User: The target is ribosome-binding factor A from Bacteroidota: METIKQQRVASVIKRALSEIFVNEAKEWFGDAMITVTVVRVTADLKLAKVYLSIYGIADKNEVLKEIQILKPQIKNLMVQKIRHQLRWMPDLQFFIDDSLDYIEKIDNILNK

The starting nanobody, numbered sequentially along its chain: QVQLVESGGGSAQPGGSLRLSCAVSGSLSYRTLMGWFRQAPGKQRELVARIGNSPSITNYADSVKGRFTISRDNGWNTVYLQSNSLKPEDSAVYYCNVREYPAYSNDKEDYWGQGTQVTVSS

Folding the sequences together gives this model.
Amino acid sequence: METIKQQRVASVIKRALSEIFVNEAKEWFGDAMITVTVVRVTADLKLAKVYLSIYGIADKNEVLKEIQILKPQIKNLMVQKIRHQLRWMPDLQFFIDDSLDYIEKIDNILNK
Amino acid sequence: QVQLVESGGGSAQPGGSLRLSCAVSGSLSYRTLMGWFRQAPGKQRELVARIGNSPSITNYADSVKGRFTISRDNGWNTVYLQSNSLKPEDSAVYYCNVREYPAYSNDKEDYWGQGTQVTVSS
């Protein structure tokens, strides 16, 4: 069960990362669209697990690899956006979230 | 010091092809994008194509999609632009670009080649 502080930190990070991906994704990833779906922060507030929906490109794992290469830049941009809201800057881990694929599968079944 | 040397420019007929190459020398971080820009007389320099660290991560200007292909060699710092189905409006000076994202800065660092002329006859 997440504390109120974990939920607040997760919300701040989700907003910041969503803005970063909106602003940078075209340059970094071309036509791939990246949505931050869920952020979960560990109880010690030192790690944020960031779940991403990636579409518009068949090779989602290659987009994730590129995100890992660009993680220092993503963290720099995040620090600038939130340094006055958080005392400590959690590290980031990125994961693919397949929830959009799941929603599309349900839509296909209902529309048969 | 980073240096970029373009080659492969020249003249072509409409519908023809040219392959541009850019050899990059010097020390680069792995946090780079490589690409091609072009500038026609009286116009601003515009992106043509860009390639990430993964060769499958590419970005194309709408005006060249389906006609131009960007690629890079494994094990070499060379980026290519295969320019097919050339049109007179593709005539421009083509510039190779390397964009670095230093780990300790929000600044972007751009390196440019000298440019190579592409001329497509009307």
């Amino acid at each position: 069960m997440e504390t109120i502080k974990q939920q607040r930190v997760a919300s701040v990070i989700k907003r910041a990362l969503s803005e970063i991906f909106v602003n940078e994704a075209k340059e970094w990833f071309g036509d791939a669209m990246i949505t931050v779906t869920v952020v979960r922060v560990t109880a010690d507030l030192k790690l944020a697990k960031v779940y991403l929906s990636i579409y518009g490109i068949a090779d989602k794992n290659e987009v994730l690899k590129e995100i890992q290469i660009l993680k220092p830049q993503i963290k720099n941009l995040m620090v600038q956006k939130i340094r006055h809201q958080l005392r400590w800057m959690p590290d980031l881990q990125f994961f693919i979230d397949d929830s959009l694929d799941y929603i599309e599968k349900i839509d296909n079944i209902l529309n048969k | 010091q980073v240096q970029l040397v373009e080659s492969g420019g020249g003249s072509a007929q409409p519908g023809g092809s040219l392959r541009l190459s850019c050899a990059v020398s010097g020390s680069l971080s792995y946090r780079t994008l490589m690409g091609w820009f072009r500038q026609a007389p009286g116009k601003q320099r515009e992106l043509v194509a860009r390639i990430g660290n993964s060769p499958s991560i590419t970005n194309y200007a709408d005006s060249v999609k389906g006609r131009f292909t960007i690629s890079r060699d494994n094990g070499w710092n060379t980026v290519y632009l295969q320019s097919n189905s050339l049109k007179p409006e593709d005539s421009a000076v083509y510039y190779c670009n390397v964009r670095e994202y230093p780990a300790y800065s929000n600044d972007k660092e751009d390196y440019w080649g000298q440019g190579t002329q592409v001329t497509v006859s009307s």

Model: Every structure and outcome here is a computed prediction, with no binding measurements behind it.

User: In a phrase, what does Leu33Asp + Ser56Ile in the nanobody do to binding?

Model: A large predicted decline. In the starting design, Leu33 rests against target Glu27, while Ser56 only grazes the target. The variant has no reliable pose. Aspartate may repel Glu27, but the two substitutions are not tested separately.

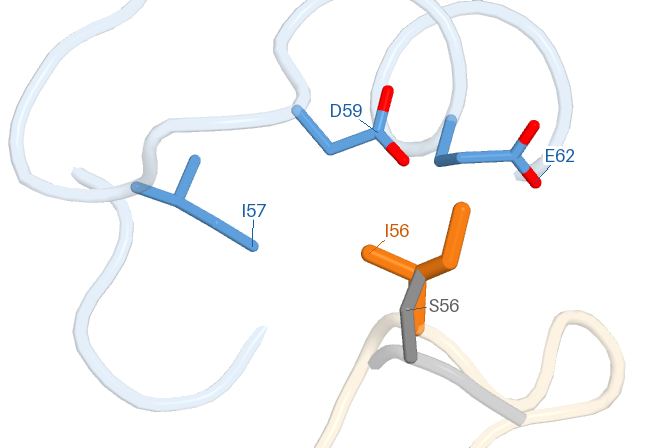
Ser56Ile overlaid on the earlier pose near target Ile57, Asp59 and Glu62, with the old side chain gray, the new orange and target residues blue. Throughout, dashed lines are the polar contacts of just the one model drawn; the text counts only contacts that most of the models share.

User: Does binding go down with Arg31Tyr + Ala103Pro?

Model: No, it is predicted to rise, and this design becomes the incumbent. Arg31 lies against target Ile69 and Pro72; Tyr31 contacts target Glu66, Ile69 and Leu70 and hydrogen-bonds to Glu66. Position 103 trades a backbone hydrogen bond to target Asn76 for contact with Pro72. Tyrosine's ring and hydroxyl seem suited to this partly hydrophobic, partly acidic helix, though either substitution could supply the gain.

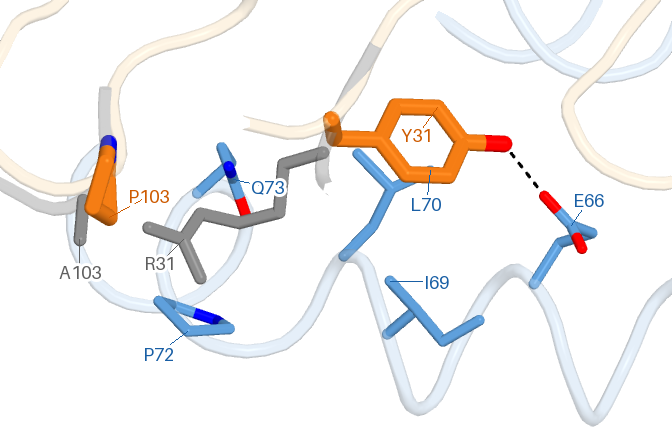
Arg31Tyr + Ala103Pro beside target Glu66, Ile69, Leu70 and Pro72.

User: In which direction does Tyr31Asn push the incumbent's binding?

Model: Downward, in the prediction. Asn31 still touches target Ile69 and gains a hydrogen bond to Gln73, but gives up Glu66 and Leu70. A small amide probably cannot cover the surface that the ring does.

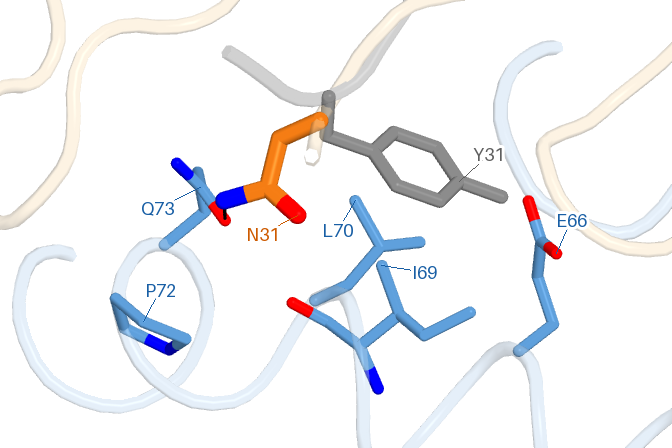
Tyr31Asn with target Glu66, Ile69, Leu70 and Gln73.

User: Tyr31Thr + Pro102Val + Tyr104Glu: keep or toss?

Model: Toss; predicted binding worsens sharply, and no dependable pose emerges. Binder Pro102 and Tyr104 only skim the target, so removing Tyr31's packing and hydrogen bond is a plausible cause. The other substitutions might also reshape the binder's CDR3 loop.

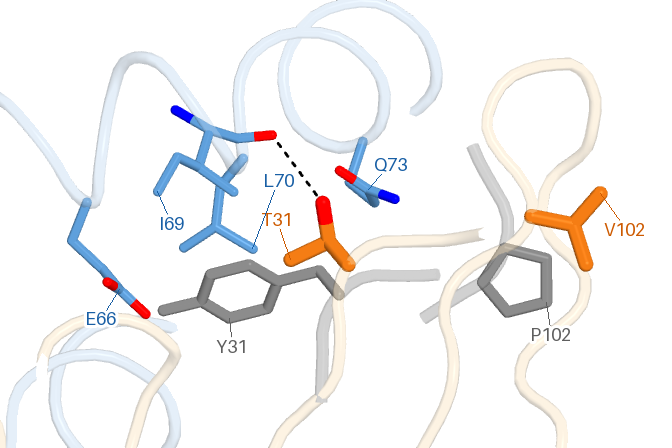
Tyr31Thr + Pro102Val near target Glu66, Ile69, Leu70 and Gln73.

User: Would Ser54Asp + Ser56Ala + Asn106Phe tighten or loosen the grip?

Model: Loosen it greatly, as modelled. In the incumbent, Ser54 hydrogen-bonds to target Glu62 and Asn106 to target Asn76, while Ser56 is peripheral. Aspartate beside Glu62 could be repulsive, and phenylalanine cannot replace an amide's hydrogen bond. Without a trustworthy pose, both remain guesses.

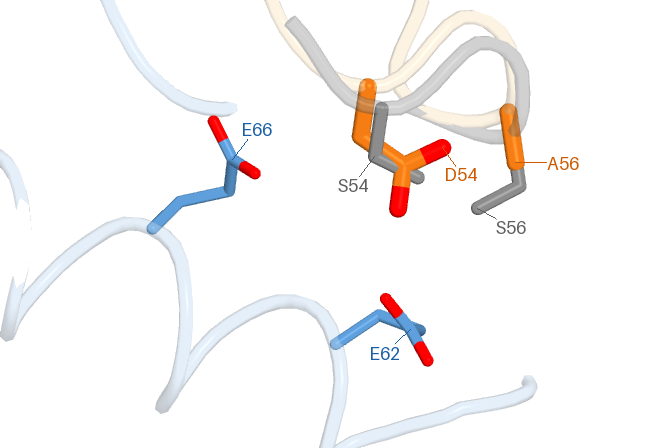
Ser54Asp + Ser56Ala near target Glu62 and Glu66.

User: Briefly, what follows from Tyr31Ile + Tyr104Gly?

Model: A steep decline in predicted binding. Ile31 retains hydrophobic contact with target Ile69 and Leu70 but cannot hydrogen-bond to Glu66. Gly104 makes no lasting contact, and neighboring binder residues lose hydrogen bonds to target Gln73 and Asn76. Glycine may make CDR3 too flexible, although its share of the loss is unknown.

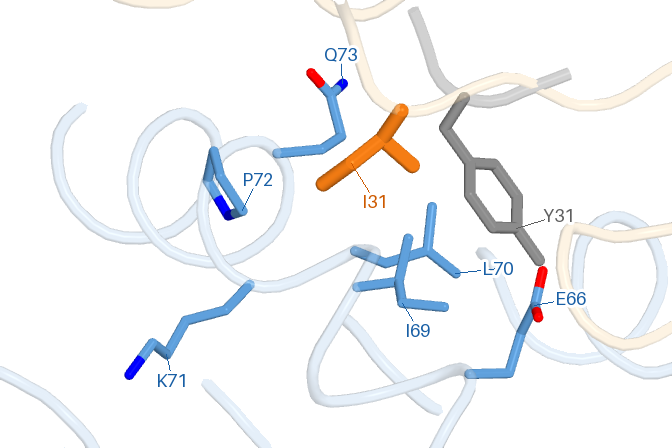
Tyr31Ile beside target Glu66, Ile69, Leu70 and Pro72.

User: Does binding fall after Arg99Gln?

Model: Yes, it is predicted to fall a long way, with no convincing pose. Arg99 forms a salt bridge with target Glu27, which neutral glutamine cannot reproduce. As this is the only substitution, the charge pair looks important.

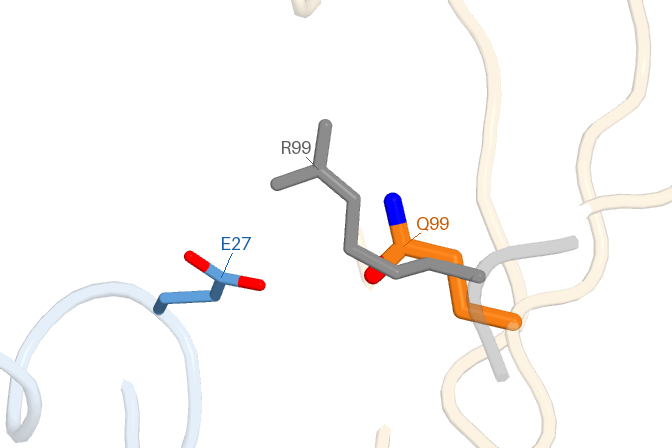
Arg99Gln with target Glu27.

User: Which way does Pro103Lys + Asn106Lys move binding?

Model: Nowhere much in the prediction, so the incumbent stays. Lys103 touches target Pro72 just as proline does, while position 106 exchanges its hydrogen bond to target Asn76 for contact with Gln80. Neither lysine finds an acidic partner, which may be why the added charge brings no benefit.

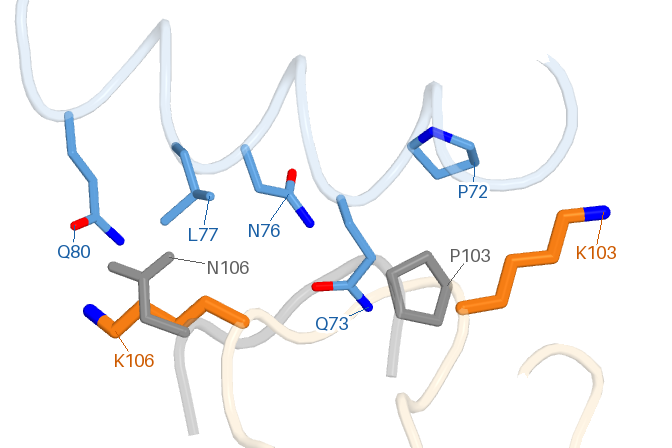
Pro103Lys + Asn106Lys near target Pro72, Asn76 and Gln80.

User: Is Asn53Arg one to keep or toss?

Model: Keep; computed binding improves, making this the incumbent. Asparagine's hydrogen bond to target Glu66 becomes a salt bridge, and binder Tyr101 gains packing against target Glu27. Here the positive charge has an acidic partner, which likely explains the benefit.

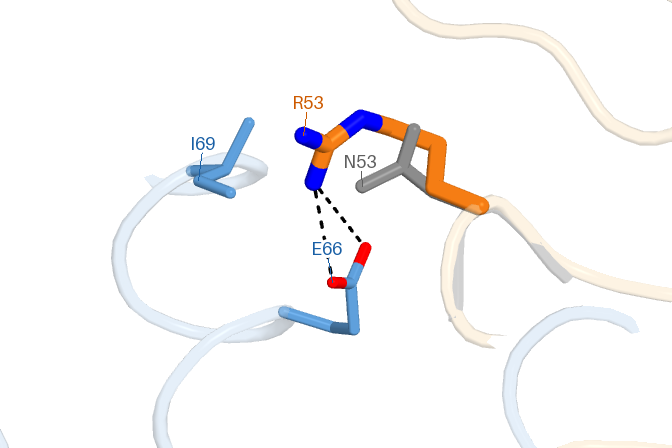
Asn53Arg beside target Glu66 and Ile69.

User: Would Pro102Thr tighten or loosen the hold?

Model: It is predicted to loosen it. Both residues merely brush target Gln73, so direct contacts do not explain this. Next door, binder Tyr101 loses packing against target Glu27 and Trp28 and its backbone hydrogen bond to Gln73, despite gaining a hydrogen bond to Trp28. Threonine may shift how that tyrosine sits.

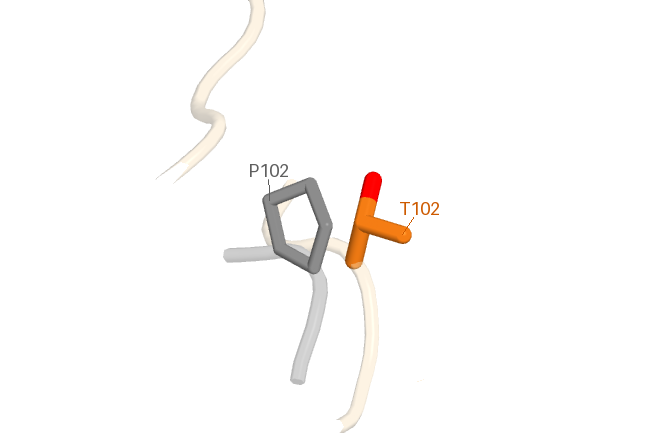
Pro102Thr, with no target residue near enough to draw.

User: Sum up the effect of Ile57Leu + Asn106Val.

Model: Essentially none on predicted binding, so neither is kept. Binder Leu57 retains target Phe29 but loses Val63 and Glu66. Val106 gives up the hydrogen bond to target Asn76, keeps Leu77 and adds Gln80, while binder Ser105 gains a backbone hydrogen bond to Asn76. These changes may cancel.

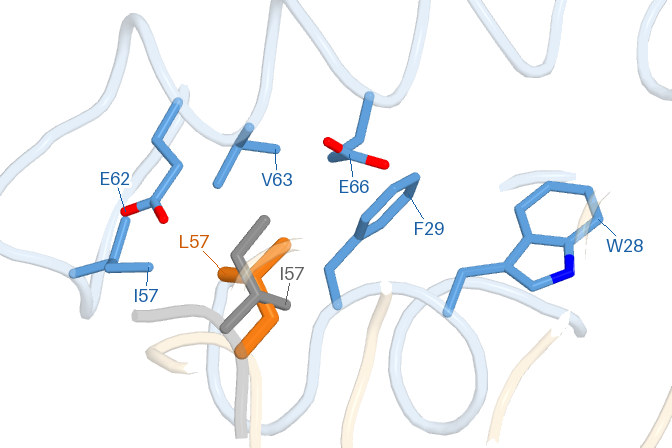
Ile57Leu near target Phe29, Val63 and Glu66.

User: Does Ser56Asn + Pro102Gln + Pro103Ser lower binding?

Model: No, modelled binding stays about level, and the incumbent stands. Asn56 hydrogen-bonds to target Glu62 and the Ser103 backbone to target Asn76, while Gln102 remains marginal. Binder Tyr101 and Asn106 lose their hydrogen bonds to target Gln73 and Asn76, perhaps offsetting the gains.

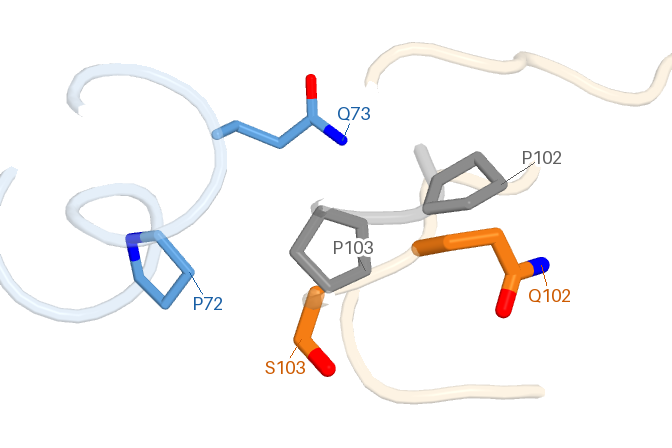
Pro102Gln + Pro103Ser beside target Pro72 and Gln73.

User: Where does Ile57Leu alone push binding?

Model: Predicted binding stays roughly put, so isoleucine remains. Leucine keeps target Phe29 and Glu66 and swaps Val63 for the target's own Ile57. This patch appears to accept either hydrophobic shape.

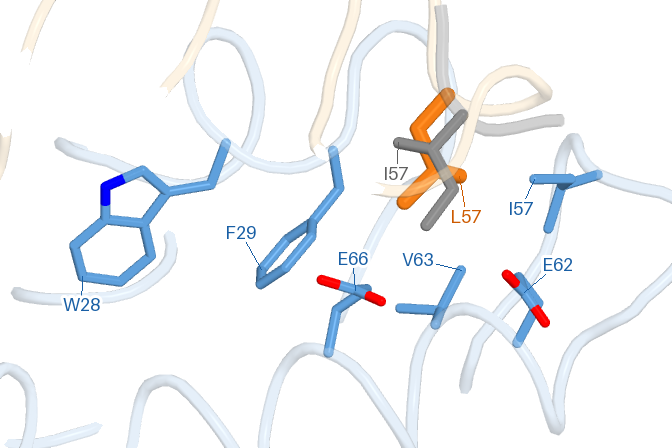
Binder Ile57Leu among target Phe29, Ile57, Val63 and Glu66.

User: Arg53Gln: keep or toss?

Model: Toss; expected binding worsens. Gln53 makes a backbone hydrogen bond to target Glu66 and touches Ile69, but the salt bridge is gone. Both asparagine and glutamine trail arginine, suggesting that charge matters here beyond hydrogen bonding.

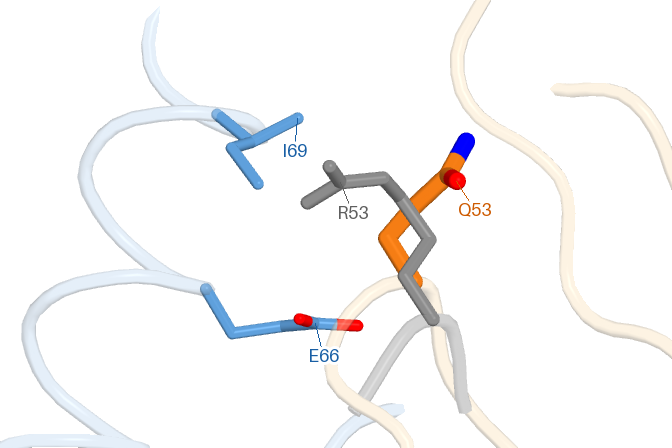
Arg53Gln with target Glu66 and Ile69.

User: Does Ser54Ala + Pro102Ser + Asn106Val tighten or loosen the grip?

Model: It tightens the predicted grip, and all three enter the incumbent. Ala54 replaces a hydrogen bond to target Glu62 with packing against Glu62 and Glu66. Val106 lies against target Asn76, Leu77 and Gln80, while Ser102 hardly reaches the target. Asn106's hydrogen bond disappears, but the backbones of binder Pro103 and Ser105 now bond to target Asn76. Closer packing on the helices may help, though no single substitution can take the credit.

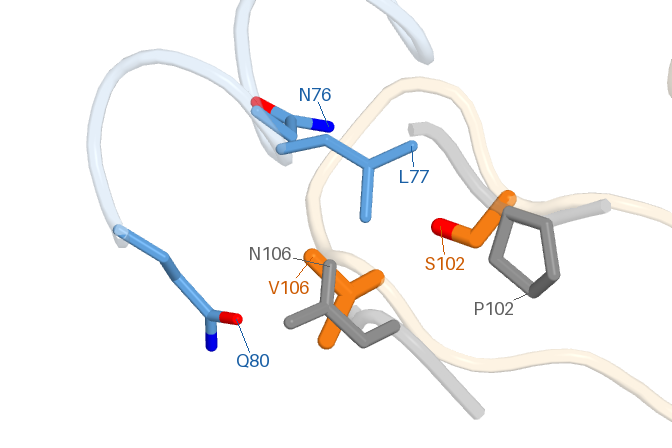
Pro102Ser + Asn106Val with target Asn76, Leu77 and Gln80.

User: What does Tyr31Phe + Ala54Gly + Pro103Ala do?

Model: Predicted binding declines. Phe31 keeps target Ile69 and Leu70 but lacks the hydroxyl that bonds to Glu66. Gly54 trades its packing for a backbone hydrogen bond to target Glu66, and Ala103 preserves the one to target Asn76. Binder Arg53 also loses its salt bridge, so poorer side-chain contact with Glu66 is a plausible cause.

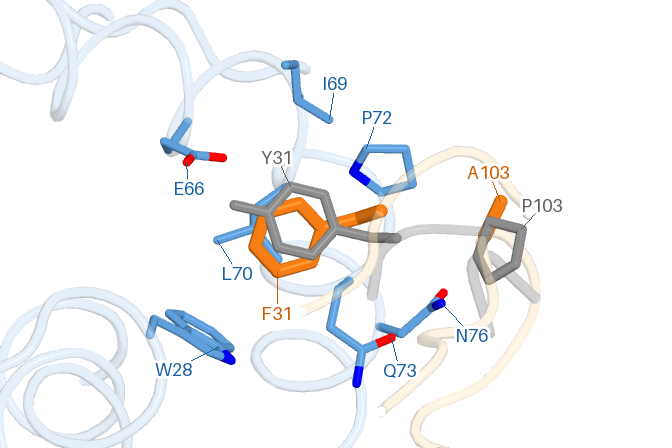
Tyr31Phe + Pro103Ala near target Glu66, Ile69, Leu70 and Asn76.

User: In which direction does Arg50Thr + Tyr101Thr send binding?

Model: Far downward in the prediction, leaving no credible pose. Tyr101 hydrogen-bonds to target Glu27 and rests against Trp28 and Gln73, a span threonine is probably too short to cover. Arg50 scarcely touches target Glu27, but losing its nearby positive charge could contribute.

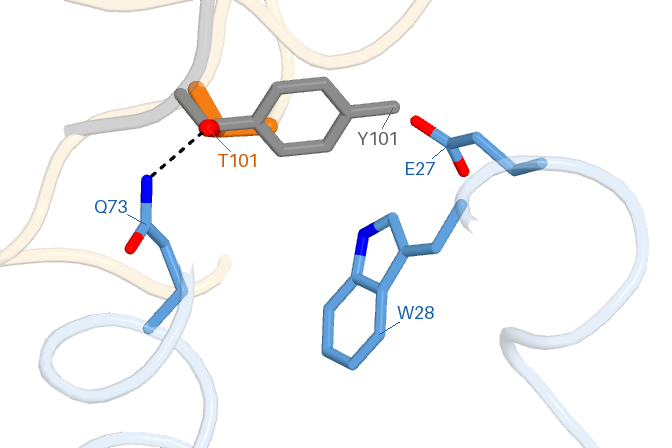
Tyr101Thr beside target Glu27, Trp28 and Gln73.

User: Keep or toss Leu33Tyr?

Model: Toss; modelled binding is much worse, and the binder cannot be placed reliably. Leu33 nestles against target Glu27 and Trp28, where a larger, rigid ring may not fit.

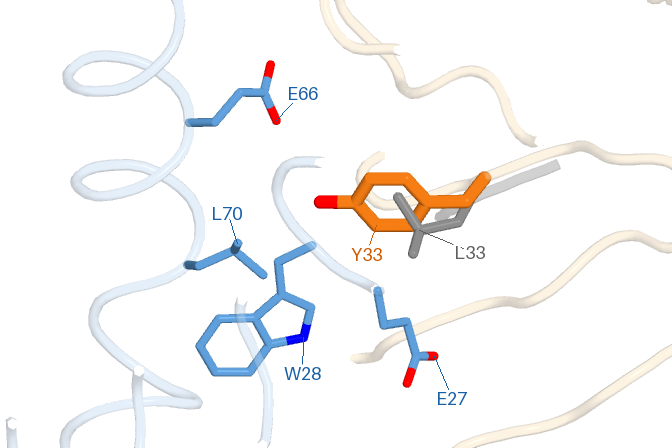
Leu33Tyr with target Glu27, Trp28, Glu66 and Leu70.

User: Would Ser56Asn + Tyr101Leu + Ser105Leu tighten or loosen the hold?

Model: Loosen it markedly, by the prediction. Leu101 still touches target Trp28 but loses tyrosine's hydrogen bond to Glu27, and Asn56 stays peripheral. Binder positions 103 and 105 lose their backbone hydrogen bonds to target Asn76, and framework Lys65 loses its salt bridge to target Asp31. The losses are spread out and cannot be pinned on one substitution.

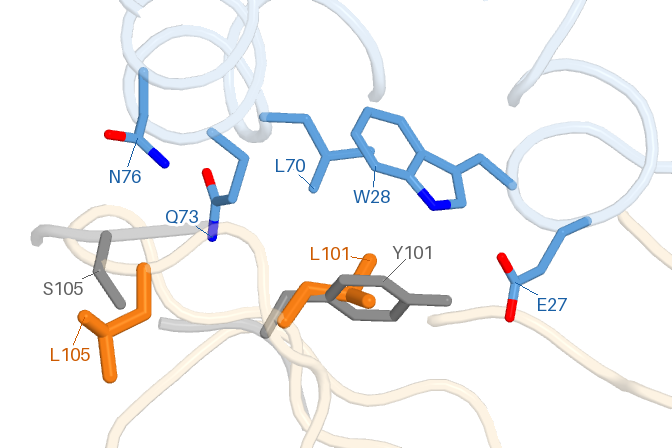
Tyr101Leu + Ser105Leu near target Glu27, Trp28, Gln73 and Asn76.

User: Which design comes out best overall?

Model: The incumbent carrying Arg31Tyr + Asn53Arg + Ser54Ala + Pro102Ser + Ala103Pro + Asn106Val. It is predicted to bind far better than the start, with moderate confidence in the modelled interface.

Its sequence: QVQLVESGGGSAQPGGSLRLSCAVSGSLSYYTLMGWFRQAPGKQRELVARIGRAPSITNYADSVKGRFTISRDNGWNTVYLQSNSLKPEDSAVYYCNVREYSPYSVDKEDYWGQGTQVTVSS

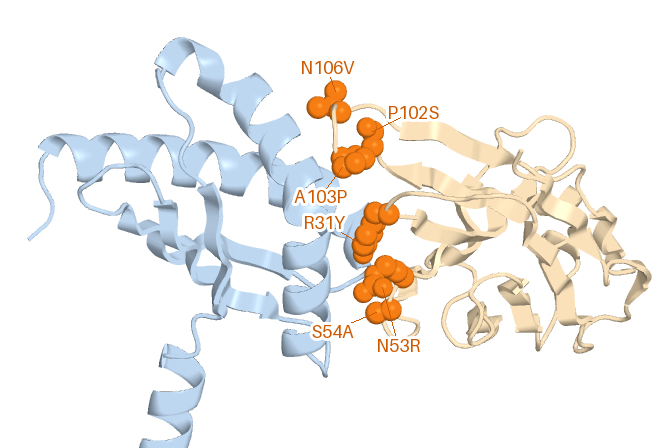
The final complex, with the target pale blue, the binder pale orange and side chains that differ from the start as orange spheres.

User: What does this target want from a binder?

Model: The predictions favor meeting each of two target glutamates with a positive charge and a tyrosine. Target Glu27 pairs with binder Arg99 and Tyr101, joined by Lys108, which is never varied. Target Glu66 pairs with binder Arg53 and Tyr31. Both rings also pack, Tyr101 against target Trp28 and Gln73, and Tyr31 against target Ile69 and Leu70.

Around these anchors, they favor modest hydrophobic side chains on the binder: leucine at 33, isoleucine or leucine at 57, and, less certainly, Ala54 and Val106, which arrive together with Ser102. The CDR3 backbone can supply the hydrogen bonds to target Asn76.

They argue against neutralizing Arg53 or Arg99, putting tyrosine at 33 or threonine at 102, and replacing either anchoring tyrosine. Aspartate facing the target's glutamates and glycine at binder position 104 also look best avoided, though these warnings, like the one for Tyr101, rest only on combined substitutions.